Biochemist: The target is a PepSY domain-containing protein from Candidatus Woesearchaeota, possibly just one domain of it: MIITFCSLIFLTGCAKDITQADAGGIATTYLINQIGIEEPIVVHQVILKQDGWHVQVMIGDDEGTVILDRKGEFVTLEAYTWV

The starting design is this minibinder: SLVIRNAVRDEDTGDIILMVIRVVELEDGDTYNLVAEIFVNGGPPVRRIDGKITKKKVKRIRKIVEETRAKYEGKSFTKDSIAALADFVAEVAQ

Backbone model:
């Protein structure tokens, strides 16, 4: 059916560059599902830089930055706490 | 206590490389347990560094981590950066 085909085309088209609004959720989901973070995650800021989306988070008491590329794929995580 | 987490996606393989460094103060206040582990794709640690270290060595680890972060500010952190940091931590833990 044509409607089903158009739905598949729409989903494929949505797989391009992500938006700022998408980045926080993508980063949080990745931290939970792929990195295995069990602590609470709070997104503080999302900034686009030359190397991609910098998602600034708290992981429990740890400050961290997740970098995603413009497609929303994970690049790096840096997080640390000093007590 | 100090907990440091660094992860990177290896562009060649797609592997997710995670390093976790934990430094926990012992009761005497002058010594710390250090455990650093490297994981690939959430599997068992492929490298483990542990030792009992002094407060001075903790400051050295913190300084090198900060210098490594500054060196890569505005650039992508890499698997080679994780490997180099792990090698330095292993040297300090001796």

Structural biologist: All the structures and outcomes here are computed predictions, and none has been confirmed by experiment.

Biochemist: In the binder's first strand, Arg5 forms salt bridges with the target's Glu39 and Asp62, touches Ile37 and pairs its backbone with Ala79. How does R5S affect predicted binding strength?

Structural biologist: Predicted strength decreases, and the binder no longer has a credible placement. Serine is short and neutral, so it probably leaves that acidic patch without a partner.

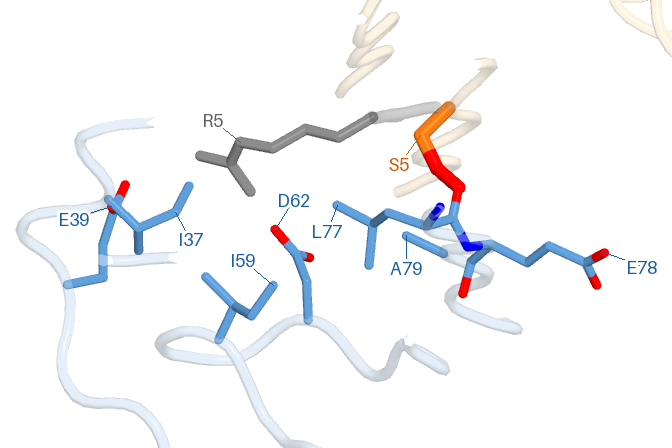
R5S beside target Ile37, Glu39 and Asp62, with the old side chain in gray, the new one in orange and target residues in blue. The close-ups each come from a single predicted structure, whose polar contacts are dashed; some don't hold up in repeat predictions, and the text doesn't count them.

Biochemist: The binder's Leu2, on that strand, and Arg62, on the first helix, both rest against target Trp82. Would L2T with R62M be expected to bind better or worse than the current lead?

Structural biologist: Worse, with no reliable model of the complex. Disturbing the cover around the tryptophan ring may be responsible, but I can't separate the two replacements.

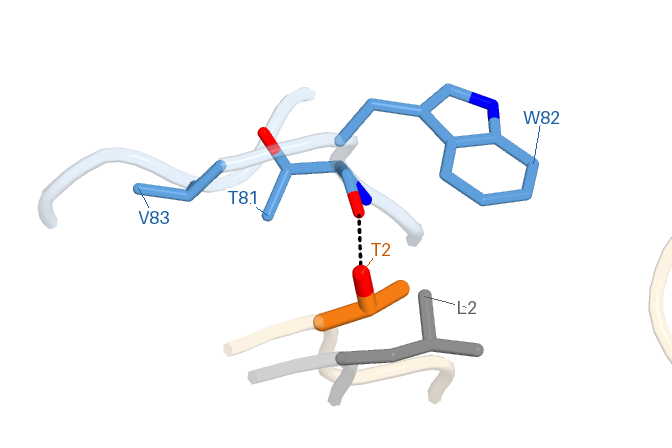
L2T near target Thr81, Trp82 and Val83.

Biochemist: Binder Ser1 makes a backbone hydrogen bond with target Val83, and binder Leu18, in the second strand, touches target Ile35. With S1L and L18M, does the modelled binder become less sticky?

Structural biologist: Yes, less sticky in the prediction, and its position becomes uncertain. Flexible methionine might fit Ile35 less snugly, though either replacement could be at fault.

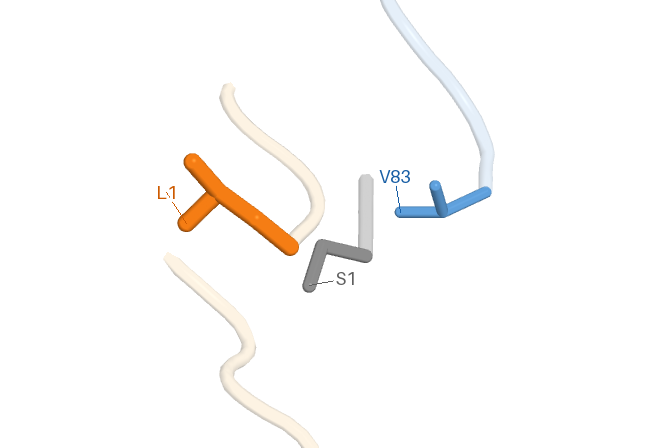
S1L next to target Val83.

Biochemist: Phe77, in a binder loop, lies against target Thr76. Does F77N leave predicted affinity intact?

Structural biologist: Yes, it stays about the same, so we keep the starting design. The asparagine hydrogen-bonds to Thr76 and touches target Glu78, while binder Arg69 loses its salt bridge to that glutamate. The gains and losses may cancel.

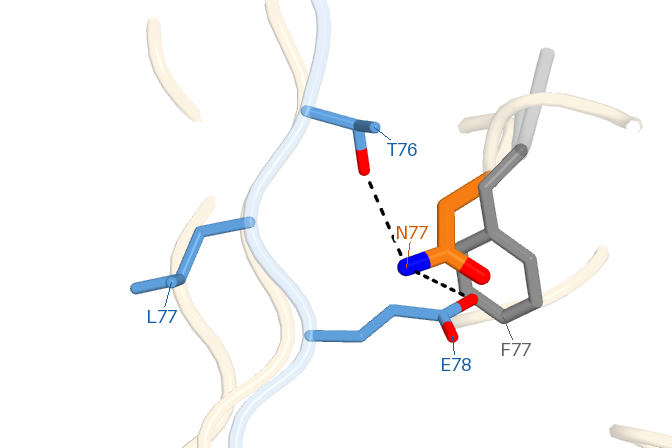
F77N with target Thr76, Leu77 and Glu78.

Biochemist: The binder's first-strand Ile4 touches target Tyr80. Its helix residue Arg69 lies against Tyr80 and Glu78, with a hydrogen bond to the former and a salt bridge to the latter. Does I4Q with R69N enhance predicted binding?

Structural biologist: Yes, it does, and this variant becomes the current lead. Gln4 keeps the Tyr80 contact, Asn69 hydrogen-bonds to Glu78, and binder Ile16 gains contact with target Gln34 and Phe74. Amides may suit this partly polar surface, but neither replacement can take the credit alone.

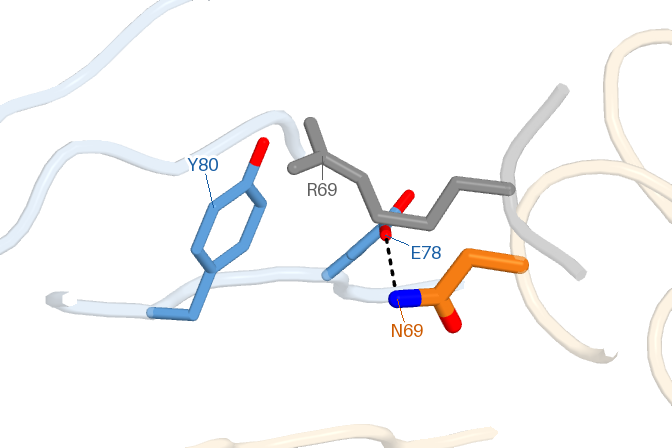
R69N beside target Glu78 and Tyr80.

Biochemist: Binder Asn69 now bonds to target Glu78, while Ser76, in a binder loop, has no consistent partner. Would N69R with S76A be a predicted upgrade?

Structural biologist: Yes, an upgrade, so the current lead now carries I4Q and S76A, with Arg69 restored. The arginine regains its Glu78 salt bridge and Tyr80 contact, and Ala76 touches target Thr76. Binder Gln4 and Asn6 also hydrogen-bond to Glu78. That polar network plausibly helps, although the replacements' shares are unknown.

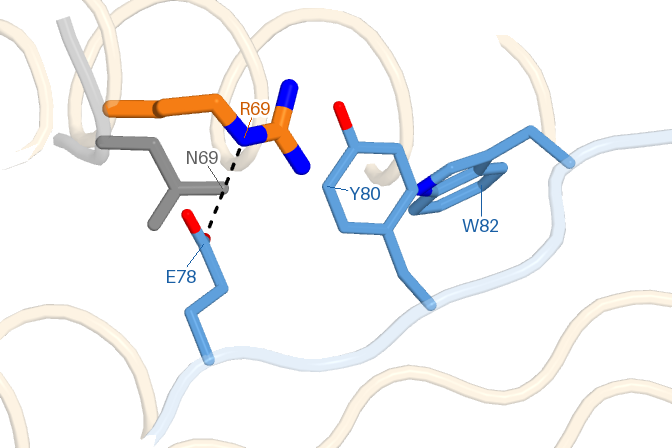
N69R with target Glu78, Tyr80 and Trp82.

Biochemist: In the first strand, binder Val3 pairs its backbone with target Thr81. Binder Gln4 hydrogen-bonds to the target's Glu78 and Trp82 and leans on Tyr80. What do V3A and Q4L do to computed binding strength?

Structural biologist: It decreases sharply. Ala3 keeps the backbone pairing and Leu4 still meets Tyr80, but the glutamine's hydrogen bonds vanish, as does the one from binder Asn6 to Glu78. I suspect those polar losses, though this pair can't establish that.

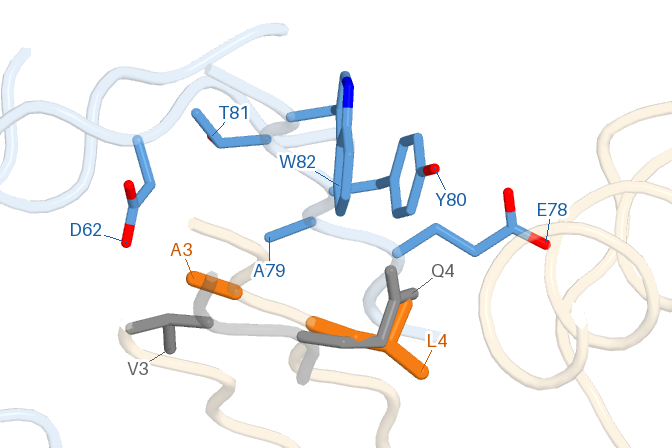
V3A and Q4L along target Glu78, Tyr80, Thr81 and Trp82.

Biochemist: Take Q4L alone, replacing that same glutamine beside target Glu78, Tyr80 and Trp82. Is it modelled to bind better or worse than the current lead?

Structural biologist: Much worse, so V3A isn't needed for a large drop. Leucine touches Tyr80 but has no side-chain group for hydrogen bonding, and binder Asn6 again loses its bond to Glu78. Added hydrophobic contacts from binder Leu2 and Val65 to Tyr80 apparently can't compensate.

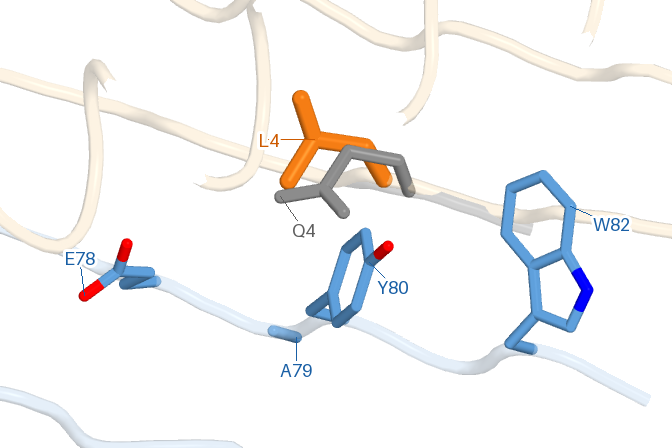
Q4L beside target Glu78, Tyr80 and Trp82.

Biochemist: Val65, on the binder's first helix, only grazes target Trp82. Does V65Y make the binder less sticky in the prediction?

Structural biologist: Yes, it is predicted to be far less sticky. Tyr65 reaches Trp82 and hydrogen-bonds to target Glu78, but binder Gln4 and Asn6 both lose their bonds to that glutamate. The bulky ring probably disrupts a better arrangement.

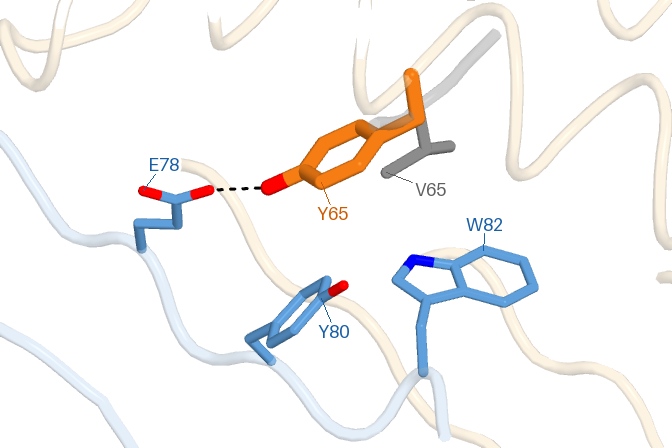
V65Y with target Glu78, Tyr80 and Trp82.

Biochemist: Binder Arg9, in the first strand, hydrogen-bonds to the backbone of target Phe74. Binder Arg69 has its Glu78 salt bridge and Tyr80 contact. Does R9Y with R69M leave expected affinity intact?

Structural biologist: No, expected affinity drops steeply. Tyr9 lies against Phe74 and pairs its backbone with target Val75, while Met69 merely touches Glu78. That glutamate loses the salt bridge and its bonds from binder Gln4 and Asn6. Removing positive charge facing an acidic target may hurt, but I can't apportion the loss.

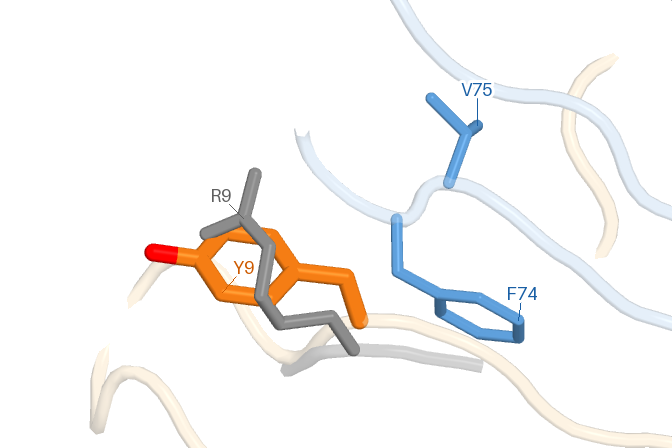
R9Y near target Phe74 and Val75.

Biochemist: Back on the helix, binder Val65 skims target Trp82, and binder Arg69 meets target Glu78 and Tyr80. Does V65I with R69E enhance modelled binding?

Structural biologist: No, modelled binding is greatly reduced, and no dependable complex emerges. Repulsion between the new glutamate and Glu78 is a likely cause, though the larger isoleucine could contribute.

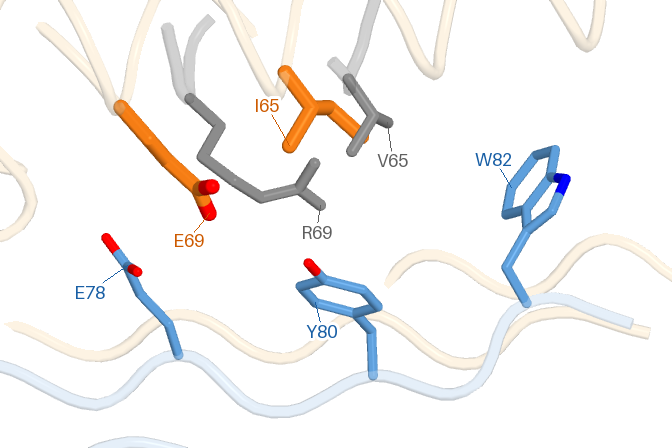
R69E and V65I facing target Glu78, Tyr80 and Trp82.

Biochemist: The binder's first-strand Asn6 touches target Glu78 and hydrogen-bonds to it. Would swapping in N6R be an upgrade for predicted binding?

Structural biologist: Yes, a large predicted upgrade, and N6R joins the current lead. Arg6 lies against Glu78 without a defined salt bridge. The binder's Leu2, Arg5 and Ile16 gain contacts with the target's Tyr80, Ile59 and Gln34, respectively, though binder Gln4 loses its Trp82 bond. Favorable charge and a better overall seating could explain the gain.

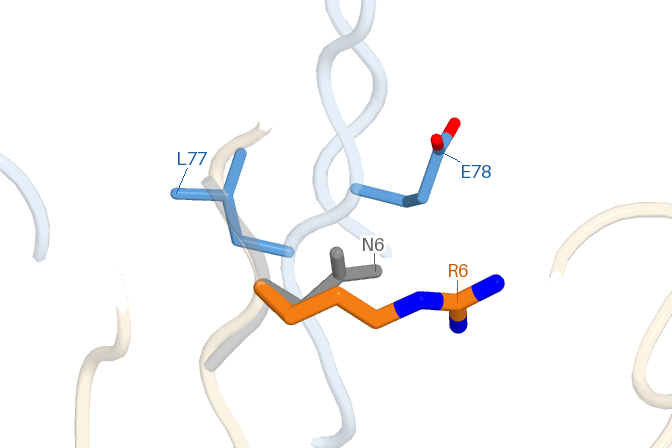
N6R beside target Leu77 and Glu78.

Biochemist: Phe39, in the binder's third strand, has no regular target contact, while its loop residue Gly42 makes a backbone hydrogen bond with target Gln34. How do F39K and G42N affect predicted binding strength?

Structural biologist: Predicted strength decreases. Lys39 finds no partner, while Asn42 keeps the backbone bond and touches target Gln34, Ile35 and Gly36. Binder Leu2 and Gln4 lose contact with target Tyr80, so either replacement may shift how the binder sits.

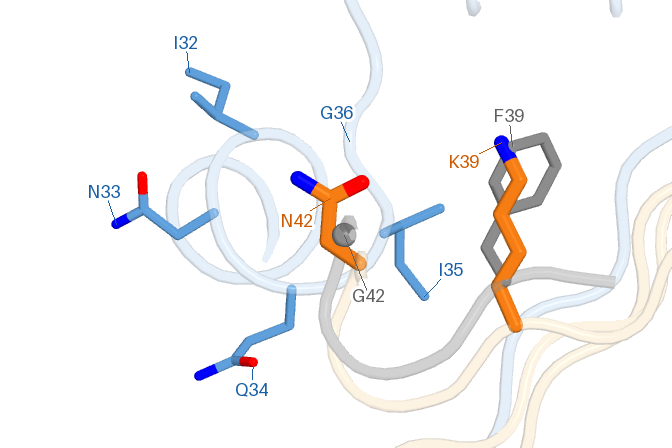
G42N and F39K, with target Gln34, Ile35 and Gly36.

Biochemist: Binder Gln4 bonds to target Glu78 and touches Tyr80, and binder Arg62 rests on target Trp82. Would Q4Y with R62W be expected to bind better or worse than the current lead?

Structural biologist: Far worse. Tyr4 retains both partners, hydrogen bond included, and Trp62 still meets Trp82. However, the binder's Leu2 leaves Tyr80, and its Arg22 loses a salt bridge to target Glu39. The large rings may distort the fit, and a Glu78 bond from position 4 evidently guarantees little.

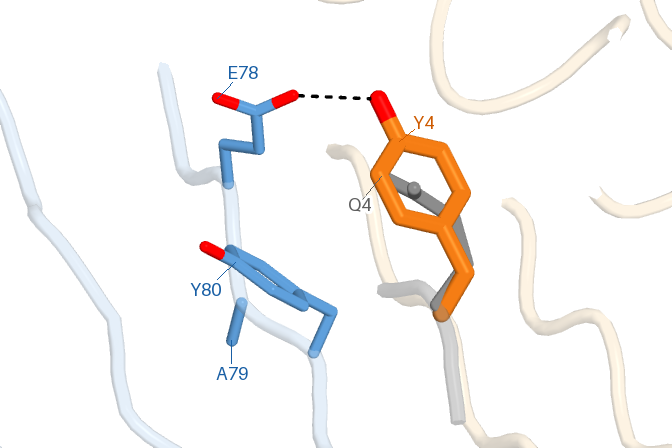
Q4Y with target Glu78, Ala79 and Tyr80.

Biochemist: With Arg6 in place, binder Gln4 still contacts target Glu78 and Tyr80. Does Q4L make this version less sticky in the model?

Structural biologist: Yes, far less sticky by prediction. Leu4 keeps only Tyr80, and the binder's Ile16 and Gly42 lose their hold on target Gln34. Arg6 gains a Glu78 salt bridge, but that seemingly can't replace the glutamine's slim, polar side chain.

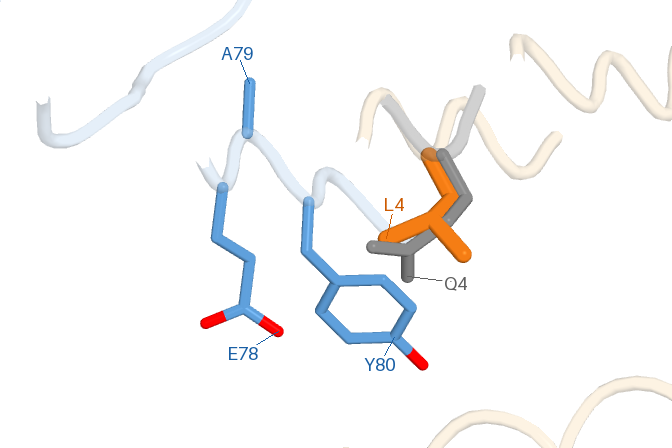
Q4L near target Glu78, Ala79 and Tyr80.

Biochemist: In the current lead, the binder's loop residue Phe77 has no persistent target contact. Does F77Y leave computed affinity intact?

Structural biologist: No, computed affinity falls substantially. Tyr77 just brushes target Thr76, and distant contacts disappear, including the salt bridge from binder Arg22 to target Glu39. Asparagine was tolerated here in the starting design, and the local contacts don't explain this drop.

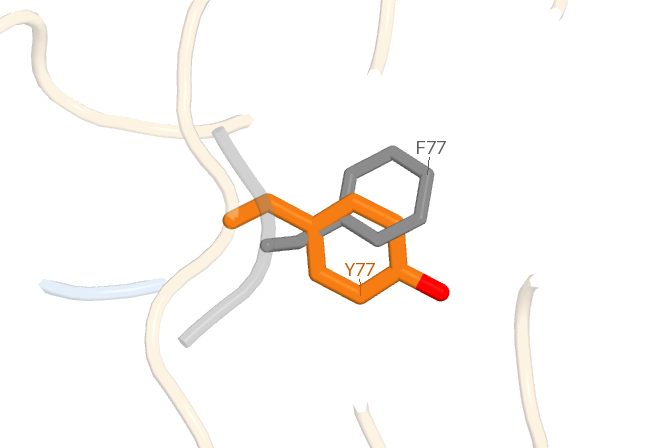
F77Y, with no target residue near enough to be drawn.

Biochemist: In the binder's second strand, Ile16 nestles among target Tyr30, Gln34, Ile35 and Phe74, and Arg22 pairs with target Glu39. Does I16V with R22L enhance predicted binding?

Structural biologist: No, predicted binding is much reduced. The shorter valine hardly reaches Tyr30 and Ile35, and Leu22 has no stable partner. Both the underfilled hydrophobic patch and the missing salt bridge could matter.

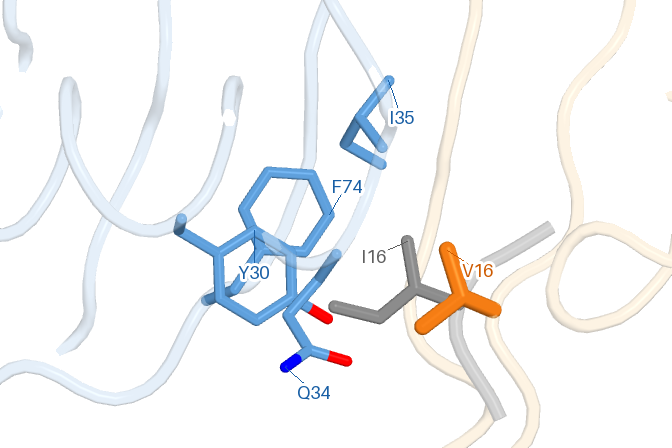
I16V among target Tyr30, Gln34, Ile35 and Phe74.

Biochemist: The binder's first-strand Val8 lightly touches target Phe74, Val75 and Thr76. Would V8T be a predicted upgrade?

Structural biologist: No, a large predicted downgrade. Thr8 hydrogen-bonds to the backbone of Val75, but the binder's Leu2, Arg5 and Ile16 lose the contacts gained with N6R. Satisfying the new hydroxyl may pull the binder out of position.

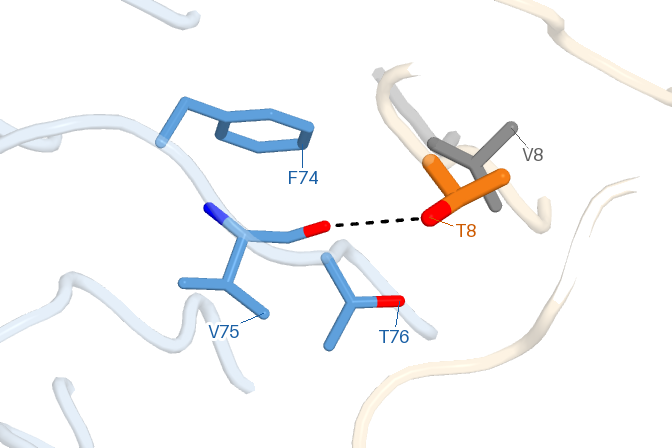
V8T beside target Phe74, Val75 and Thr76.

Biochemist: Which design comes out best overall?

Structural biologist: The one carrying I4Q, N6R and S76A. It has a confidently modelled interface and is predicted to bind far better than the starting design: SLVQRRAVRDEDTGDIILMVIRVVELEDGDTYNLVAEIFVNGGPPVRRIDGKITKKKVKRIRKIVEETRAKYEGKAFTKDSIAALADFVAEVAQ

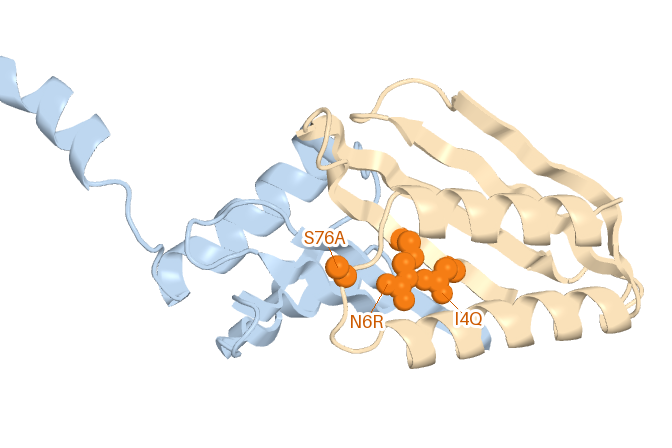
The final complex, with the target in pale blue, the binder in pale orange and side chains that differ from the start as orange spheres.

Biochemist: What does this target want from a binder?

Structural biologist: The predictions favor a strand that pairs with the target's own, through backbone bonds from binder positions 1, 3, 5 and 7 to target Val83, Thr81, Ala79 and Leu77. They favor polar and positive side chains around target Glu78, namely glutamine at binder position 4 and arginines at 6 and 69. Binder Arg5 and Arg22 serve the acidic patch formed by target Glu39 and Asp62, while binder Arg9 pairs with target Glu73.

The favored design also covers the target's Tyr80 and Trp82 with Leu2 and helix residues including Arg62 and Val65. Its Ile16 and Leu18 supply hydrophobic bulk around target Ile35, with Ile16 also reaching Tyr30 and Phe74.

The predictions disfavor serine at binder position 5, leucine at 4, threonine at 8 and tyrosine at 65 or 77. Paired replacements also caution against negative charge at 69 and a smaller side chain at 16. An extra hydrogen bond or salt bridge is a poor guide by itself, since several variants gain one and are still predicted to bind worse.